# Refining a minibinder against a bacterial phosphatase

The starting design was an 87-residue minibinder that rested two helices and their adjoining loops against a bacterial phosphatase, of which the sequence here may be a single domain. All structures and changes in binding were computed, not measured.

Target sequence: MIIKRKNVLDADPIPVDKALQLIDLLDEHQIHGLMYVDDAMLYERPTGHVVRTSRWAQTLPPEQRPTFTQVSSLAQAARGVNAVWEVCAYR

Starting design: SLDLPKAGVKKYSEYSAEVLFTVMLSASDFIEEIIEGKSKEEILAEGDKWAEEFAKKNPKLGVSANTLKYMRRRMLVVMGMFGFPPQ

Predicted structure:
């Protein structure tokens, strides 16, 4: 129902160096963040938003479900990607 | 599809991380509204109102209301790619 236009993200991704700066700011303020890359949501801790979003994804056919990947470090995971779609602090 | 504003909108790479962080924190709560079953029209109208009010309250931040509308609507595009809202 909301916009599903991946081409906006392809035209204006967050550069990895900027994403790293945002992750540093989240860490500095002790705020749990998450990062969207490719078809995956990466998170360090399973916040309420992560839990709710994963439950919503279960309503999709299995082949359409995005990946939810817990990582020990968002900053380290960012080194392995070419572009970041979004860095967020949903609670 | 959602229309994204173009006038006065800068790309993410053109903003400092501090500005993006400030906007991200202020904008993050609106996603929970989709959980409560608000219509697309309500979500967009509320977001546009937030963007106008935020720009007025933070004139020295250097972020136009149209840029804020773009950023919030872009966040909704990302959520749509992850199956949000539920069918």
């Amino acid at each position: 129902m909301i916009i599903k236009r991946k081409n906006v993200l392809d035209a204006d991704p967050i550069p990895v160096d900027k994403a790293l700066q945002l992750i540093d700011l989240l860490d500095e303020h002790q705020i749990h963040g998450l990062m969207y890359v490719d078809d995956a949501m990466l998170y360090e801790r399973p916040t309420g938003h992560v839990v709710r979003t994963s439950r919503w994804a279960q309503t999709l056919p299995p082949e359409q479900r995005p990946t939810f990947t817990q990582v020990s470090s968002l900053a380290q995971a960012a080194r392995g990607v070419n572009a970041v779609w979004e860095v967020c602090a949903y609670r | 599809s959602l229309d994204l504003p173009k006038a006065g909108v800068k790309k993410y790479s053109e903003y400092s991380a501090e500005v993006l962080f400030t906007v991200m924190l202020s904008a993050s709560d609106f996603i929970e509204e989709i959980i409560e079953g608000k219509s697309k029209e309500e979500i967009l109208a509320e977001g546009d109102k937030w963007a106008e009010e935020f720009a007025k309250k933070n004139p020295k931040l250097g972020v136009s209301a149209n840029t804020l509308k773009y950023m919030r609507r872009r966040m909704l595009v990302v959520m749509g790619m992850f199956g949000f809202p539920p069918q």

Along the binder's first helix, Phe21, Met24 and Leu25 covered a hydrophobic patch that included target Leu25, Leu26, Ile31 and Val87, while Glu32 paired with target Arg52. On the third helix, Arg74 hydrogen-bonded to the target backbone, and Val78, Met79 and Phe82 gathered around target Tyr36. Each step below was made from the working design, the best one up to that point, and compared with it.

## Step 1: Phe21Leu

Phe21Leu, in the first helix, was predicted to be neutral and was not kept. The ring had reached target Leu25, Leu26 and His29, whereas leucine held only Leu25. Binder Met24 and Leu25 found new partners, which may have offset the loss.

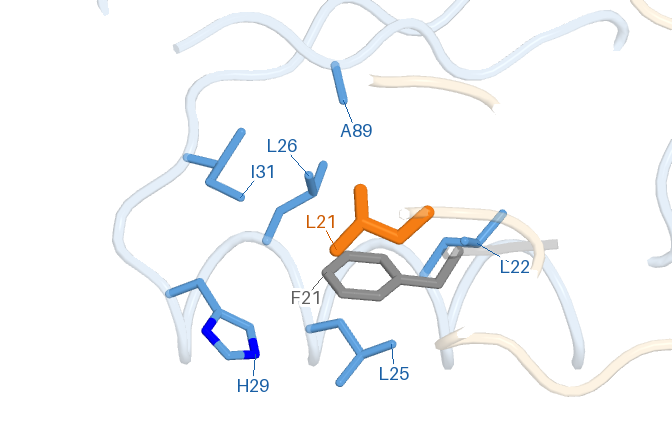
Phe21Leu with target Leu25, Leu26 and His29, showing the old side chain in gray, the new one in orange and target residues in blue. The close-ups each come from a single predicted structure, whose polar contacts are dashed; the text goes by what most predictions agree on, which may be fewer bonds.

## Step 2: Ser13Glu

The replacement Ser13Glu was predicted to be beneficial and entered the working design. In the loop before the first helix, serine had rested against target Pro15, while glutamate only grazed Pro15 and Lys18. Binder Phe21 also gained contact with target Leu22. A negative charge near Lys18 may have helped, although no salt bridge formed.

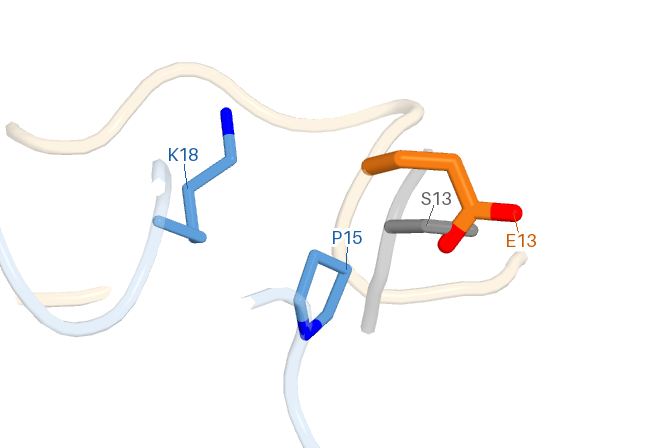
Ser13Glu beside target Pro15 and Lys18.

## Step 3: Lys11Arg

In the same loop, Lys11Arg was predicted to be tolerated, with no gain, so lysine stayed. It had formed a salt bridge with target Asp12, while arginine, despite its like charge, found no lasting partner. That bridge apparently contributed little.

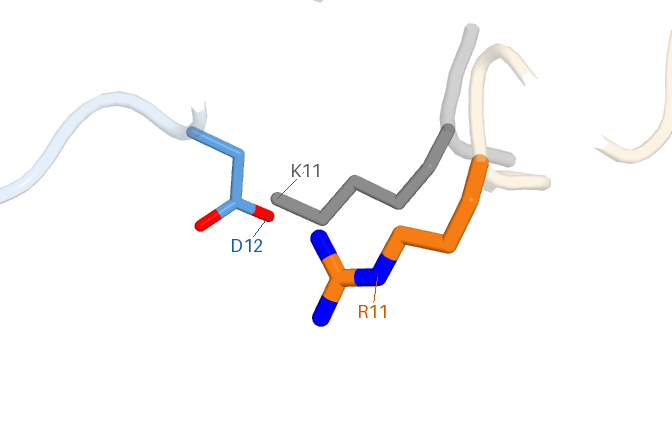
Lys11Arg with target Asp12.

## Step 4: Ser16Met/Leu20Ile

Ser16Met/Leu20Ile was predicted to be severely damaging and was discarded. Ser16 in the loop had brushed target Lys18, and Leu20 in the first helix had lain against it. The variant could not be placed reliably, so its contacts were unknown. Isoleucine branches close to the backbone and may have suited the helix poorly, but neither replacement was tried alone.

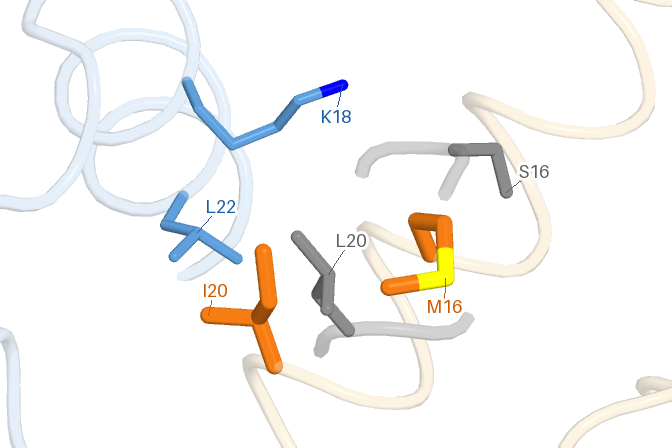
Ser16Met/Leu20Ile, overlaid on the earlier design's pose, with target Lys18 and Leu22.

## Step 5: Phe82Pro

Phe82Pro, at the end of the third helix, was predicted to weaken binding and was dropped. Phenylalanine had spread across target Tyr36, Asp39, Ala40, Met41, Pro66 and Trp85. With proline, the binder shifted and this position met only target Leu60. Proline is compact and lacks the amide hydrogen used in helical bonding, so both packing and helix shape may have suffered.

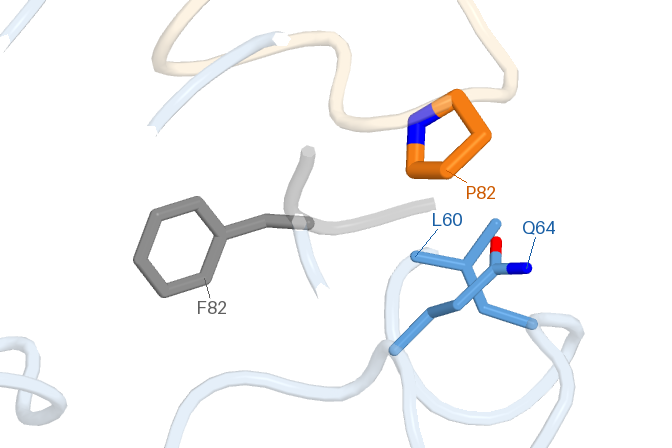
Phe82Pro with target Leu60 and Gln64, the old binder overlaid on the new pose.

## Step 6: Ile35Val

The prediction for Ile35Val was neutral, leaving the working design unchanged. At this stage Ile35, in the first helix, had no consistent contact, and the shorter valine met target Trp56. That small hydrophobic contact seemed too little to matter.

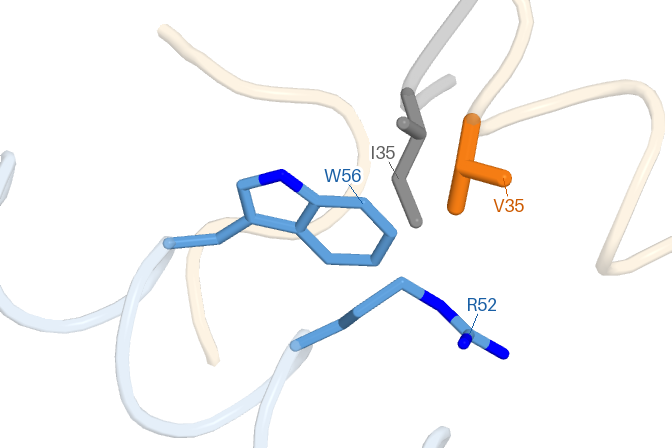
Ile35Val with target Arg52 and Trp56, the old binder superposed on the new pose.

## Step 7: Met75His

Met75His, in the third helix, was predicted to be advantageous and was carried forward. Methionine had simply leaned on target Glu86; histidine kept that contact and added a hydrogen bond. A polar donor probably suited the carboxylate better than a nonpolar chain, even though binder Arg74 lost its salt bridge to the same glutamate.

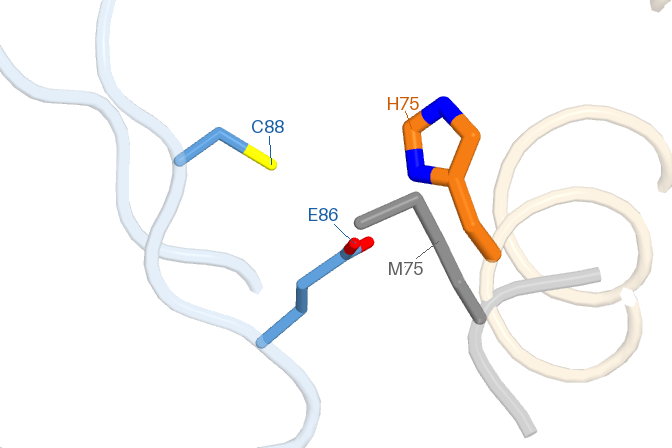
Met75His beside target Glu86 and Cys88.

## Step 8: Leu20Asn/Phe84Pro

With Leu20Asn/Phe84Pro, the design was expected to be a far weaker binder and was set aside. Leu20 had lain along target Lys18, and Phe84, in the loop after the third helix, against target Trp56. No dependable arrangement emerged for the variant. Removing hydrophobic bulk at two separate sites was a plausible cause, though their shares could not be separated.

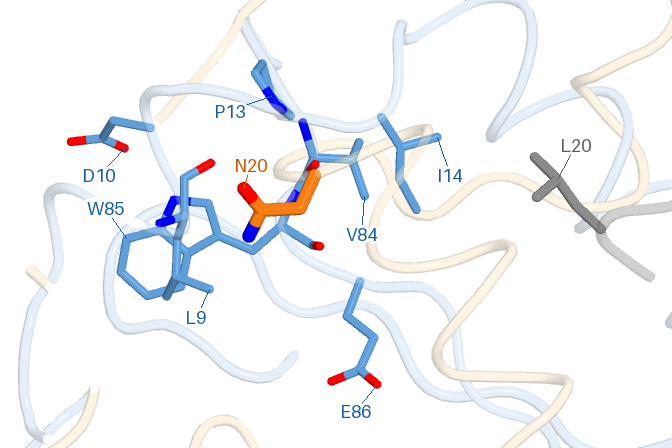
Leu20Asn, with the variant overlaid on the earlier design's pose, among target residues including Pro13, Ile14 and Trp85.

## Step 9: Ser28Gly

Ser28Gly, midway along the first helix, was predicted to be neutral and was not adopted. Serine had sat against target Ala89, while glycine only skimmed Ala89 and Tyr90. New contacts elsewhere, including a backbone hydrogen bond between binder Gln87 and target Thr59, may have compensated.

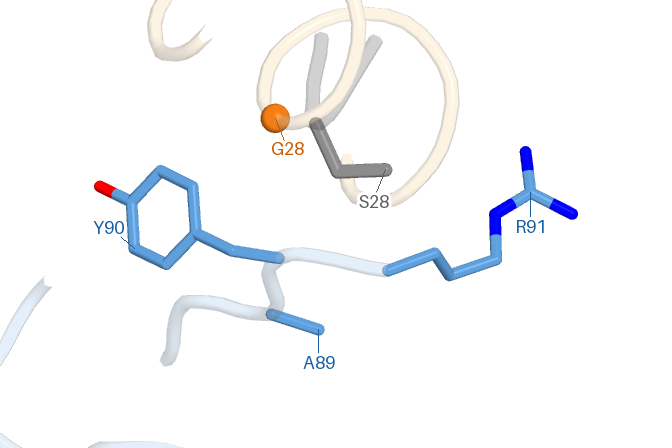
Ser28Gly near target Ala89, Tyr90 and Arg91.

## Step 10: Leu25Ile

One helical turn earlier, Leu25Ile was predicted to be tolerated without benefit, so leucine remained. It had touched target Ile31 and made a backbone hydrogen bond with Arg91, whereas isoleucine only brushed them. Binder Glu32 lost its salt bridge to target Arg52, and binder Gln87 again bonded to target Thr59. The contacts did not clearly explain why the losses cost so little.

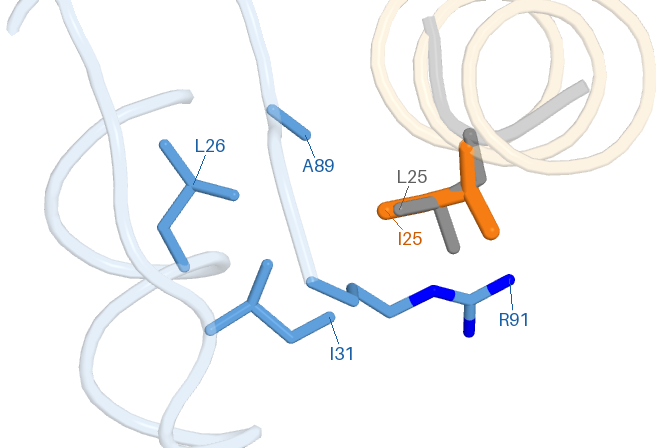
Leu25Ile with target Leu26, Ile31, Ala89 and Arg91.

## Step 11: Phe82Leu/Pro85Met

Together, Phe82Leu/Pro85Met was predicted to strengthen binding, and both replacements joined the working design. Leucine retained only target Tyr36 and Asp39 from the ring's broad footprint. Met85, in the terminal loop, grazed target Trp56, where proline had made no lasting contact.

Meanwhile, binder Phe84 reached target Tyr36, and binder Ile35 reached target Arg52. A smaller hydrophobic residue at position 82 may have let these side chains settle more closely, but this step alone could not divide the credit.

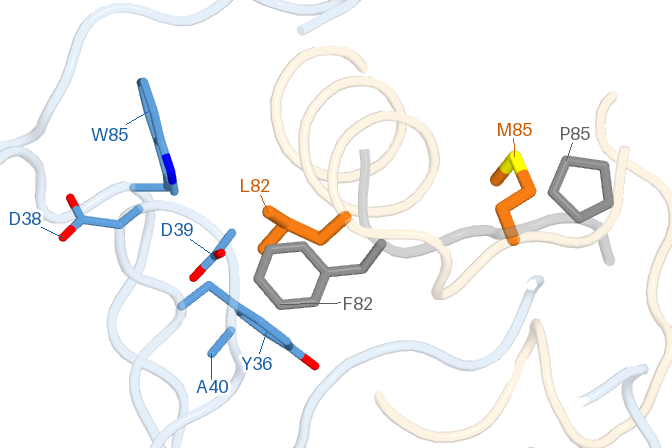
Phe82Leu/Pro85Met with target Tyr36, Asp39 and Trp85, the old binder overlaid on the new pose.

## Step 12: Leu82Val/Gly83Pro

Leu82Val/Gly83Pro was predicted to be strongly deleterious and was rejected. The binder shifted, and valine lost leucine's hold on target Tyr36 and Asp39. Gly83 had skirted target Trp56, Leu60, Gln64 and Pro66, while proline merely grazed Ile3. Valine may have been too short, or the exit from the helix may have needed glycine's flexibility.

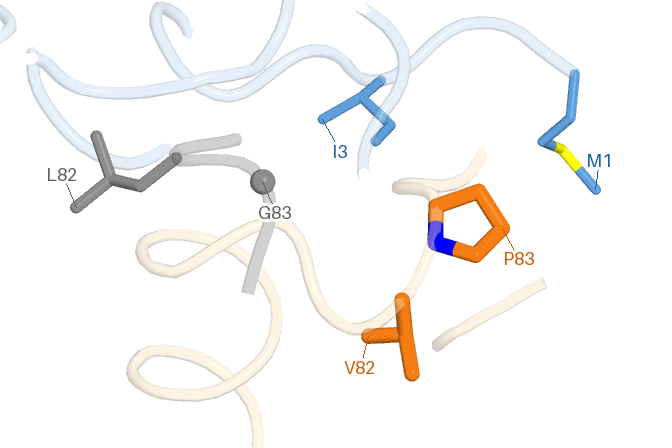
Leu82Val/Gly83Pro with target Met1 and Ile3, the old binder superposed on the new pose.

## Step 13: Ile35Val/Leu82Pro

A much weaker binder was expected from Ile35Val/Leu82Pro, and neither replacement was kept. Ile35 by now touched target Arg52, Thr53 and Trp56, of which valine retained only Trp56. The binder moved, and position 82 left target Tyr36 and Asp39 for a glancing contact with Trp56. Steps 5 and 6 pointed to proline as the likelier cause, although Ile35 now had more to lose.

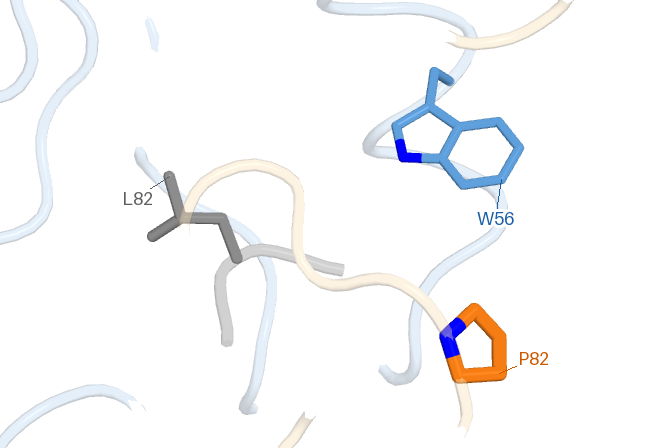
Leu82Pro with target Trp56, the old binder overlaid on the new pose.

## Step 14: Ile35Leu

Ile35Leu was predicted to be deleterious, so isoleucine stayed. Leucine kept target Trp56 but lost Arg52 and Thr53, and the hydrogen bond from binder His75 to target Glu86 also disappeared. Because the two side chains are the same size, the result suggested that shape mattered here.

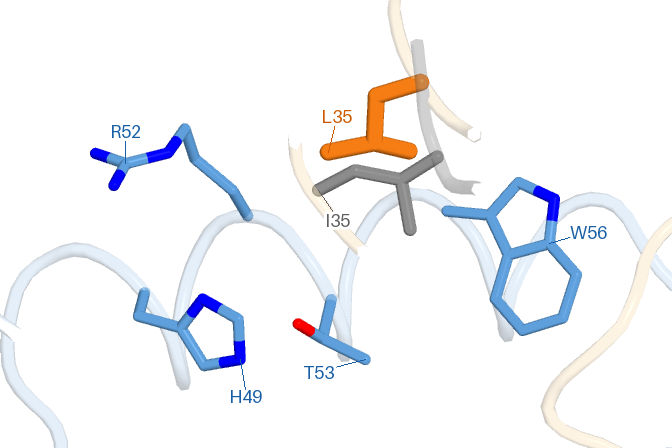
Ile35Leu among target His49, Arg52, Thr53 and Trp56.

## Step 15: Met85Phe

In the terminal loop, Met85Phe was predicted to weaken binding and was not retained. Methionine's light touch on target Trp56 gave way to a ring with no regular partner. Contacts along the first helix also rearranged, and binder Glu32 lost a hydrogen bond to target His49. The cost may therefore have been indirect.

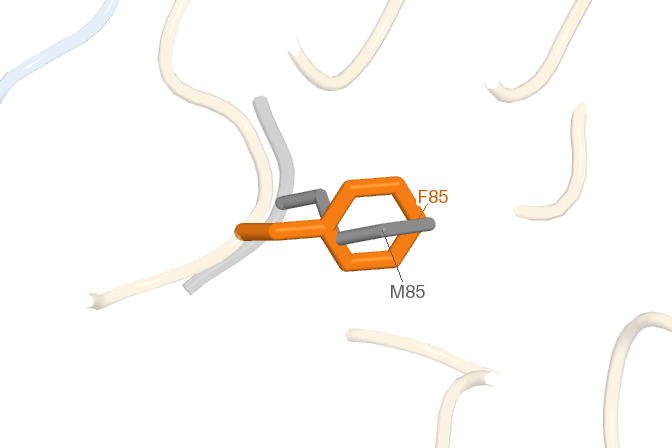
Met85Phe, with no target residue near enough to be drawn.

## Step 16: Leu82Phe

The reversion Leu82Phe was predicted to be damaging, and leucine remained. The ring kept target Tyr36 and Asp39 and added Val37, Asp38, Ala40 and Trp85, but binder Ser28 and Ile31 parted from target Ala89 and Tyr90, respectively. Extra local packing may have come at the expense of the wider fit. This comparison isolated position 82: with Met85 present, the predictions preferred leucine.

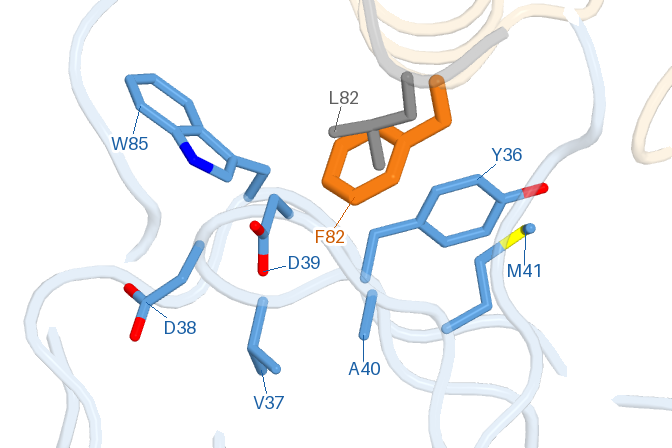
Leu82Phe with target residues including Tyr36, Asp39, Ala40 and Trp85.

## Step 17: Ser28Ala/Glu32Gln

Ser28Ala/Glu32Gln, both in the first helix, was expected to give a weaker binder and was discarded. Alanine lost serine's contact with target Ala89 and only brushed Tyr90. Glutamate had hydrogen-bonded to target His49 and formed a salt bridge with Arg52, while uncharged glutamine held neither. The lost charge was a plausible cause, but it was not isolated, and that bridge had vanished in step 10 without predicted harm.

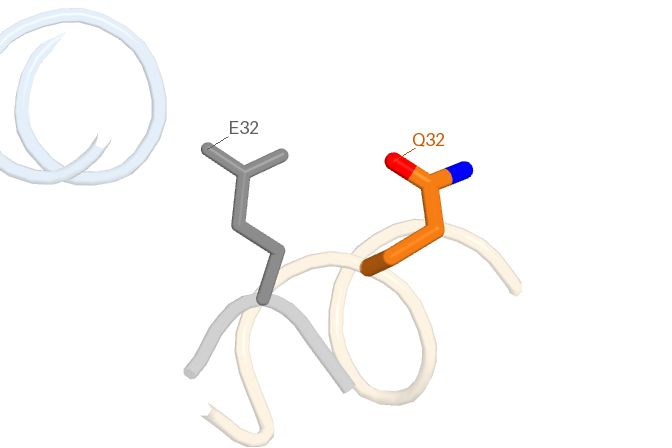
Glu32Gln, the old binder overlaid on the new pose, with no target residue near enough to be drawn.

## The resulting design

The best design was the one from step 11, carrying Ser13Glu/Met75His/Phe82Leu/Pro85Met. It was predicted to be a far stronger binder than the starting design, and its interface was modelled with confidence.

Final design: SLDLPKAGVKKYEEYSAEVLFTVMLSASDFIEEIIEGKSKEEILAEGDKWAEEFAKKNPKLGVSANTLKYMRRRHLVVMGMLGFMPQ

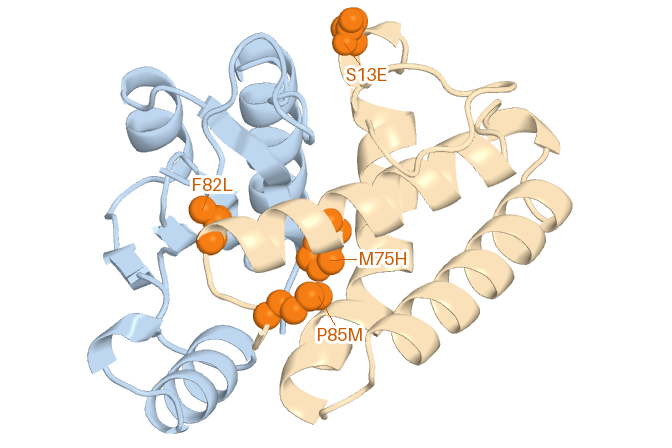
The whole final complex, with the target in pale blue, the binder in pale orange and side chains that differ from the start as orange spheres.

## What this target wants from a binder

The predictions favored two hydrophobic regions. Binder Phe21, Met24 and Leu25 covered the patch around target Leu26 and Ile31, with some latitude in the choice of nonpolar residue at positions 21 and 25. Binder Val78, Met79, Leu82 and Phe84 surrounded target Tyr36, where a medium-sized leucine at position 82 was preferred to a ring with more contacts. At binder position 35, isoleucine fitted against target Arg52, Thr53 and Trp56 better than leucine did.

Polar partners completed the favored interface: a hydrogen-bonding histidine at binder position 75 for target Glu86, arginine at 74 for the backbone of target Asp12 and Trp85, and glutamate at 32 for target His49 and Arg52. Glutamate was also preferred to serine at binder position 13, near target Lys18.

The predictions argued against proline at binder position 82 and phenylalanine at 85. Paired replacements that altered Leu20, put proline at 83 or 84, or removed the charge of Glu32 also fared poorly, although the individual contributions remained uncertain.